Interviewer: The target is acyl carrier protein from the Burkholderia cepacia complex: MQPVTDHEPADQTRTALEGQIITALAGILDCDAETLSPIGRFDELGLDSLTSFRFAARLEEQLGTAIDVEWLYDYPTPGDLAAFLCTQC

The starting nanobody, numbered sequentially, is: EVQLVESGGGLVEAGGSLRLSCVASGLTSGIAAMAWFRQVPGQEREFVSHIRVIGGGTYYADSVKGRFTISRDNAKNAMYLQMNELKPDDTAVYYCAAADRFTRDYYNPEVYDFWGQGTQVTVSS

Here is the predicted structure of the unmutated complex.
């Protein structure tokens, strides 16, 4: 019996994660999620030390998995971060 | 606008230690990372070390790893480079730099928006 092909619906999972990231970010910044883009850079939104830690904590609670605040450096947009999170499972 | 002022350079014998300081002033709330670079006349600036302001992650060039330690004051506005086991090859002008952007590419001097004027470190044999 041939193994089942492994290609997951990464685009749907990534899009769902992008939405969750944007929702958490909007809550931290106290703005409408509609004003945020998955290609917008976190540094351009003016996250400081406190709001970056709060964002990571909010996202961790929302996703049920550990979120490292330093991932903002490695994956500096919601799209980049979502793509990375997709690779974690 | 951010201004960076280095201090702590000087002459030291091989095997000795120096501690460099960099004080940032101005609009410092947007700084995402700070770094040390060094330059010998006639050569390109060489990455030495950087620190991520958020999270505190530290990174070193292979040539200084285990001998140099970067740190940052919790009250902010100051970064340090503790240089131990100094070698003649460490002789250079040392520059403090700061960047507003989140990136993986802090080894590249072009990502840094603000630079100090440099402090000379000379290691004699």
């Amino acid at each position: 019996m041939q193994p089942v092909t492994d290609h997951e619906p990464a685009d749907q999972t990534r899009t769902a994660l992008e939405g969750q990231i944007i929702t958490a970010l909007a809550g931290i910044l106290d703005c409408d999620a509609e004003t945020l883009s998955p290609i917008g850079r976190f540094d351009e939104l003016g996250l400081d030390s406190l709001t970056s830690f709060r964002f990571a904590a909010r996202l961790e609670e929302q996703l049920g998995t550990a979120i490292d605040v330093e991932w903002l450096y490695d994956y500096p947009t919601p799209g980049d971060l979502a793509a990375f999170l997709c690779t974690q499972c | 606008e951010v201004q960076l002022v280095e201090s702590g350079g000087g002459l030291v014998e091989a095997g000795g230690s120096l501690r460099l300081s960099c004080v940032a002033s101005g609009l410092t709330s947007g700084i995402a990372a700070m770094a040390w670079f060094r330059q010998v006349p006639g050569q390109e600036r060489e990455f030495v070390s950087h620190i991520r302001v958020i999270g505190g992650g530290t990174y070193y060039a292979d040539s200084v790893k285990g001998r140099f330690t970067i740190s940052r004051d919790n009250a902010k506005n100051a970064m340090y480079l503790q240089m131990n086991e100094l070698k003649p090859d460490d002789t250079a002008v040392y520059y403090c730099a700061a960047a507003d952007r989140f990136t993986r590419d802090y080894y590249n001097p072009e990502v840094y928006d603000f630079w100090g004027q440099g402090t000379q470190v000379t290691v004699s044999s």

Designer: All structures and binding effects here are computed predictions, not measurements.

Interviewer: The first design puts proline in place of the nanobody's Ala32 and arginine in place of its Thr103. What happens?

Designer: Ala32 rests against the target's Tyr73 and makes a backbone hydrogen bond to it; Thr103 grazes it. The pair is predicted to impair binding severely, leaving no reliable pose. Proline lacks a backbone NH, which may matter, but either edit could be responsible.

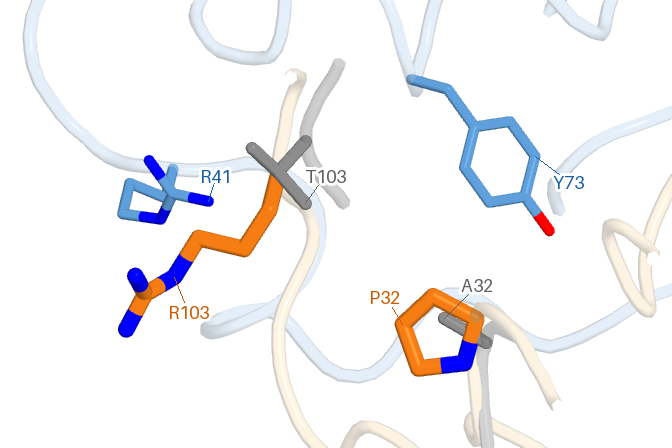
Pro32 and Arg103 overlaid on the parent's pose near target Arg41 and Tyr73, with old side chains gray, new ones orange and target residues blue. Dashes in these pictures mark polar contacts in a single prediction; only those that persist from model to model count as bonds in the text.

Interviewer: What about alanine in place of Gly57, with glutamine for Arg101?

Designer: Gly57's backbone bonds to the target's Glu70, and Arg101 sits near the target's like-charged Arg41. Predicted binding is impaired, and the pose becomes uncertain. Any relief of repulsion apparently isn't enough.

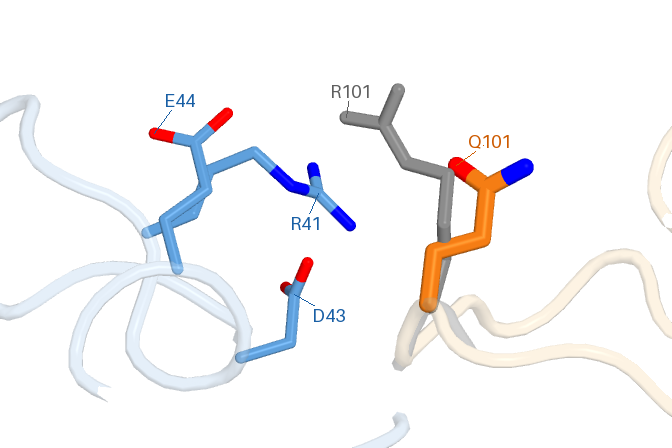
Gln101 overlaid on the parent's pose near target Arg41, Asp43 and Glu44.

Interviewer: Aspartate in place of Arg52, and lysine for Gly55?

Designer: In CDR2, Arg52 forms salt bridges with the target's Glu70 and Asp74, while Gly55 skims its Phe53, Val69 and Glu70. This is predicted to impair binding greatly. No dependable pose emerges, plausibly because aspartate faces two acids, though lysine may contribute.

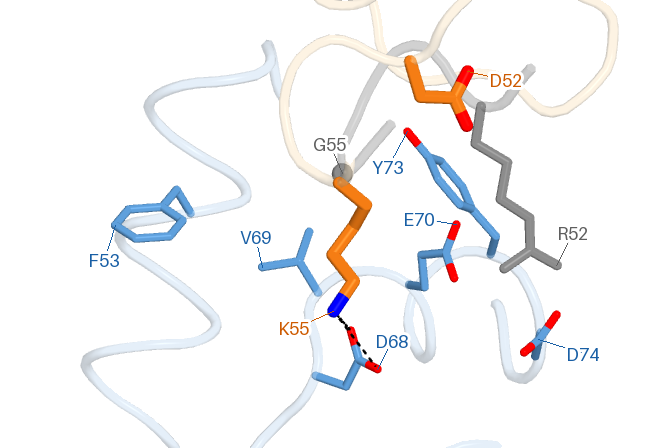
Asp52 and Lys55 with target Phe53, Val69, Glu70 and Asp74.

Interviewer: Isoleucine in place of Val53, plus asparagine for Tyr59?

Designer: Val53's backbone bonds to the target's Tyr73, and Tyr59 brushes its Glu70. Predicted binding is essentially unchanged, so the parent sequence stays. Ile53 only grazes Tyr73 and Asn59 has no lasting contact, suggesting those interactions are dispensable.

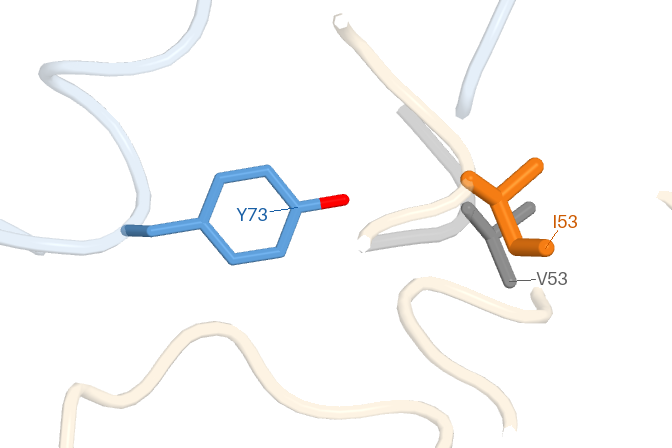
Ile53 beside target Tyr73.

Interviewer: And isoleucine in place of Tyr59, alone?

Designer: The tyrosine has just that light touch on Glu70, yet the edit is predicted to impair binding sharply, with no trustworthy pose. The contacts don't explain it, particularly as the asparagine design is tolerated.

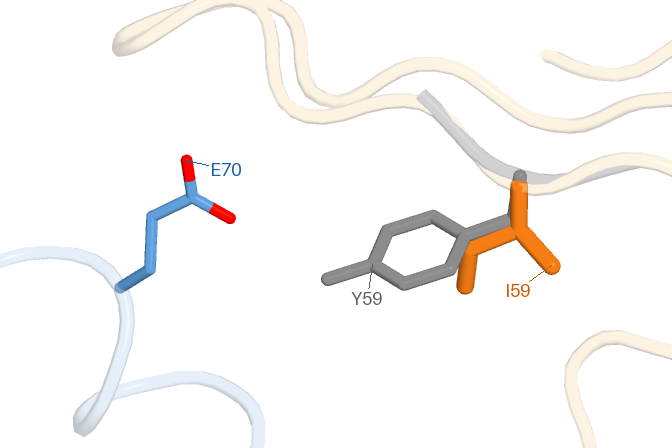
Ile59 overlaid on the parent's pose near target Glu70.

Interviewer: Leucine in place of Gly55, with isoleucine for Val111?

Designer: Gly55 lies lightly against the target around Val69; Val111 makes no steady contact. Binding is predicted to be badly impaired, and the pose is unresolved. Position 55 may lack room for a large side chain, although neither leucine nor lysine appears alone.

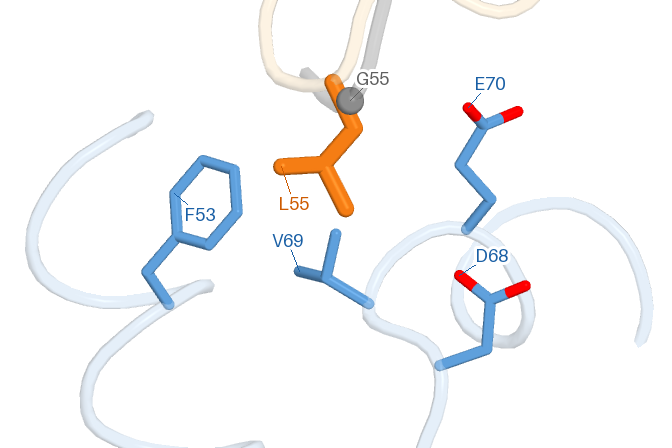
Leu55 overlaid on the parent's pose near target Phe53, Val69 and Glu70.

Interviewer: How does leucine in place of Phe102 fare?

Designer: This CDR3 phenylalanine nestles against the target's Phe42, Asp43, Leu72 and Tyr73, its backbone bonded to Arg41. The prediction hardly moves, and the edit isn't kept. Leucine retains those contacts except Phe42, though the nanobody's Arg104 loses a hydrogen bond to target Asp74. A ring seems unnecessary here.

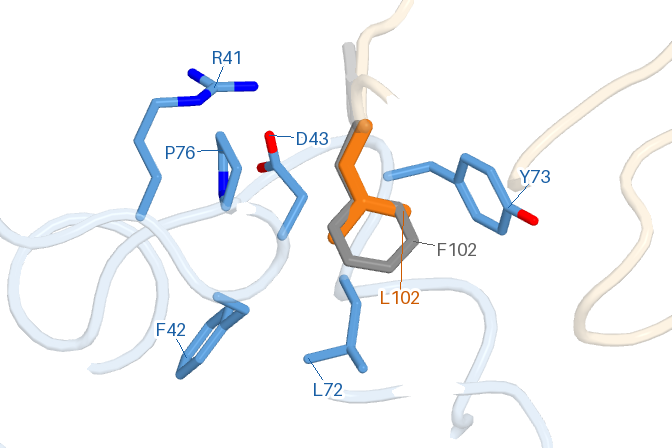
Leu102 among target Arg41, Phe42, Asp43, Leu72 and Tyr73.

Interviewer: Arginine in place of Gly57?

Designer: Glycine offers the target's Glu70 only a backbone bond. Predicted binding stays about level, so the parent sequence stands. Arginine keeps the bond, and both it and the nanobody's Arg52 lean on Glu70, but no new salt bridge forms.

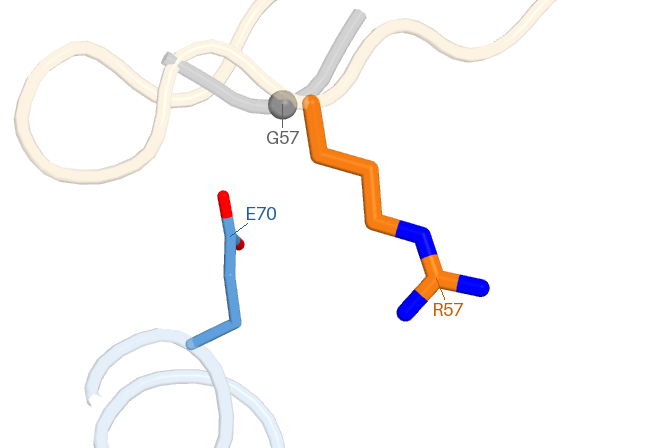
Arg57 beside target Glu70.

Interviewer: Valine in place of Phe102, and leucine for Tyr106?

Designer: Both rings press on the target's Tyr73. Replacing them is predicted to impair binding heavily, with no convincing pose. Two smaller side chains may leave Tyr73 poorly covered.

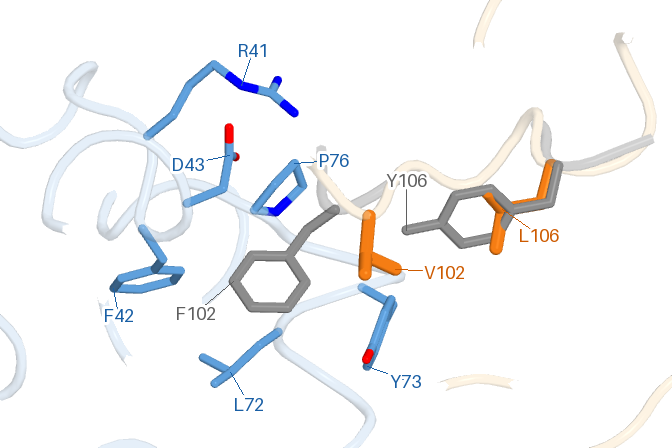
Val102 and Leu106 overlaid on the parent's pose near target Leu72 and Tyr73.

Interviewer: Serine in place of Gly57, with methionine for Phe102?

Designer: Gly57 bonds to the target's Glu70, and Phe102 occupies the patch by its Leu72. Together the edits are predicted to improve binding, and both enter the parent sequence. Serine adds a side-chain hydrogen bond to Glu70. Methionine gives up target Phe42 but adds a backbone bond to Asp43. Either new bond could be the reason.

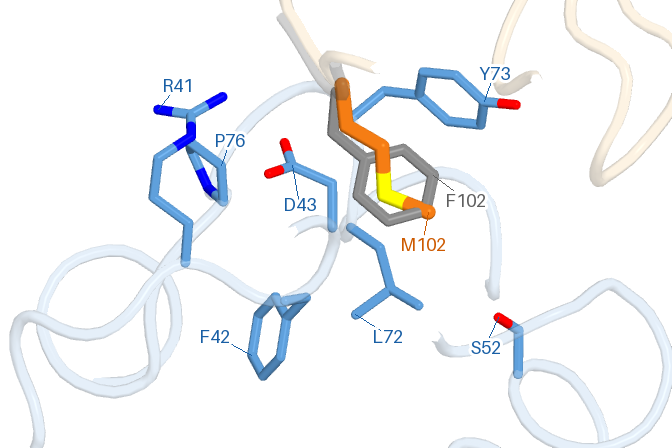
Met102 among target Arg41, Phe42, Asp43, Leu72 and Tyr73.

Interviewer: Histidine in place of Ile54, and glutamate for Arg101?

Designer: Ile54 fits against the target's Ser49, Ser52, Val69 and Tyr73; Arg101 now lies against its Arg41. A large impairment of binding is predicted, without a settled pose. Histidine may suit isoleucine's niche poorly, and glutamate could be repelled by the target's nearby Asp43 and Glu44.

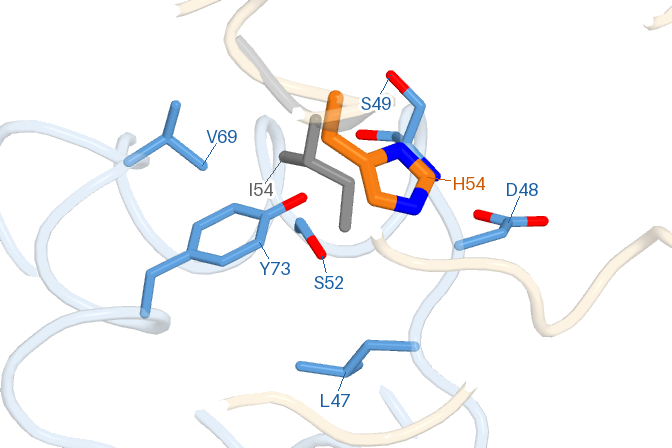
His54 overlaid on the parent's pose near target Ser49, Ser52, Val69 and Tyr73.

Interviewer: Valine in place of Thr103, with tyrosine for Arg104?

Designer: Thr103 grazes the target's Tyr73, while Arg104 now makes a salt bridge with its Asp74 and hydrogen bonds to Asp74 and Tyr75. The combination is predicted to impair binding drastically. No pose is reliable, and losing arginine's polar network is the likelier cause.

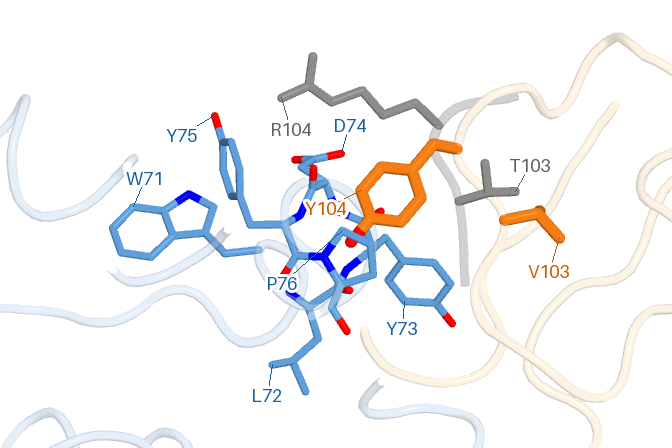
Val103 and Tyr104 overlaid on the parent's pose near target Tyr73, Asp74 and Tyr75.

Interviewer: Asparagine in place of Ser29, and leucine for Thr103?

Designer: They lightly touch the target's Asp48 and Tyr73, respectively. Binding is predicted to improve, so both edits carry forward. The contacts remain faint, with leucine also brushing target Arg41, and don't account for the gain.

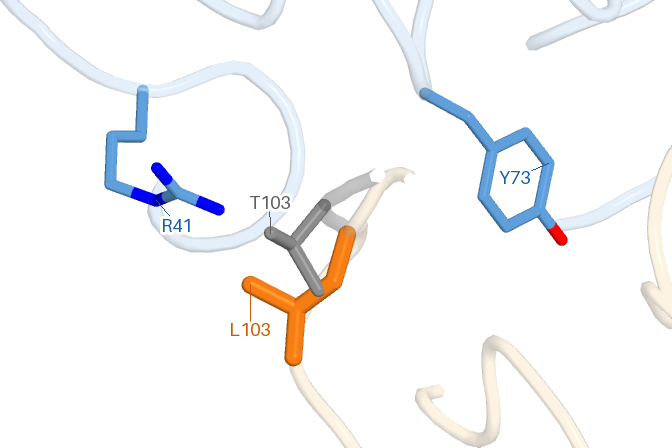
Leu103 near target Arg41 and Tyr73.

Interviewer: Lysine in place of Ser57?

Designer: Serine holds the target's Glu70 through both backbone and side chain. Lysine is predicted to impair binding. It keeps the backbone bond but otherwise just rests against Glu70. A well-placed hydroxyl seems more useful here than a long, positive side chain.

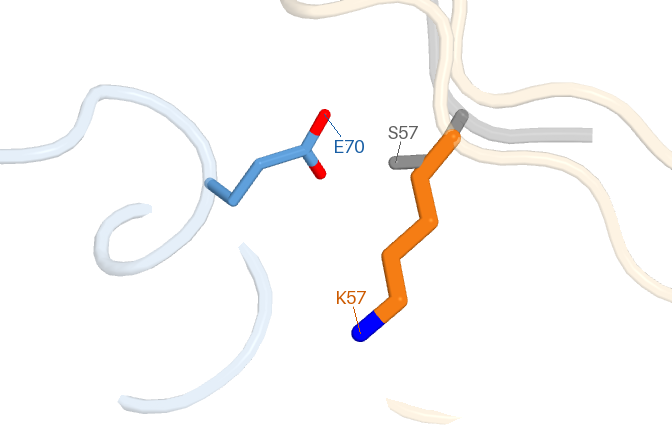
Lys57 beside target Glu70.

Interviewer: Leucine in place of Met102, with serine for Leu103?

Designer: Met102's backbone bonds to the target's Arg41 and Asp43, and Leu103 skims its Arg41 and Tyr73. The prediction is strongly impaired binding. Leu102 still touches target Leu72 and Tyr73 but loses both bonds, and the nanobody's Arg101 leaves Arg41. Since leucine is tolerated earlier, serine or the combination may be shifting the loop.

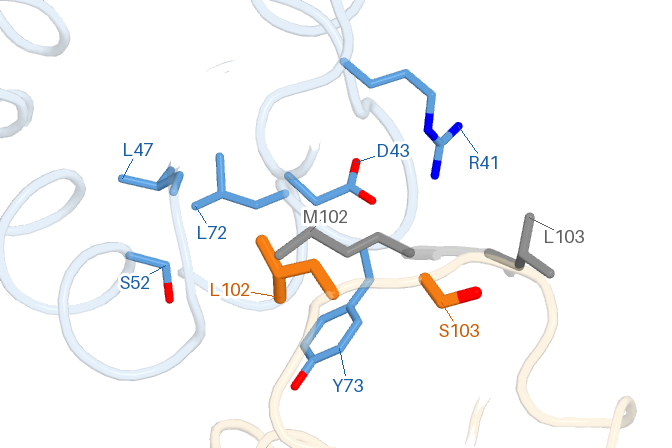
Leu102 and Ser103 with target Arg41, Asp43, Leu72 and Tyr73.

Interviewer: Tyrosine in place of Ala32?

Designer: This CDR1 alanine contacts only the target's Tyr73. Tyrosine is predicted to improve binding and is kept. It preserves the Tyr73 contacts, lies against target Asp43, and hydrogen bonds to the backbones of Asp43 and Leu47. The nanobody's Ile54 also gains contact with target Asp48. The longer side chain probably reaches polar groups that alanine cannot.

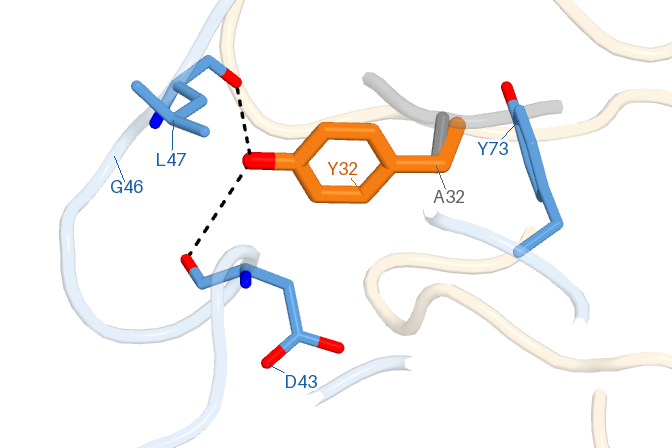
Tyr32 with target Asp43, Gly46, Leu47 and Tyr73.

Interviewer: Which design comes out best overall?

Designer: The one carrying Asn29, Tyr32, Ser57, Met102 and Leu103. It has a confidently modelled interface and is predicted to bind far better than the start: EVQLVESGGGLVEAGGSLRLSCVASGLTNGIYAMAWFRQVPGQEREFVSHIRVIGGSTYYADSVKGRFTISRDNAKNAMYLQMNELKPDDTAVYYCAAADRMLRDYYNPEVYDFWGQGTQVTVSS

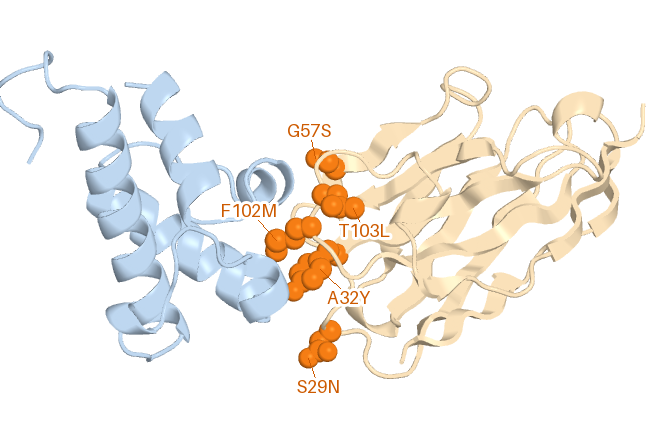
The final complex, target pale blue and nanobody pale orange, with changed side chains as orange spheres.

Interviewer: So what does this target want from a binder?

Designer: The predictions favor surrounding its helical Tyr73, using the nanobody's Tyr32, Arg52, Ile54, Met102 and Tyr106. Position 32 benefits from a long side chain that can hydrogen bond, while 54 and 102 suit substantial hydrophobic ones.

The target's acids favor arginines at 52 and 104, facing Glu70 and Asp74, and serine at 57. Arg101 also looks worth keeping: despite neighboring target Arg41, it ends up forming salt bridges with Asp43 and Glu44.

The predictions disfavor isoleucine at 59 and lysine in place of Ser57. On the weaker evidence of paired edits, they also disfavor acids at 52 or 101, proline at 32, bulk at 55, and shrinking 102 and 106 together.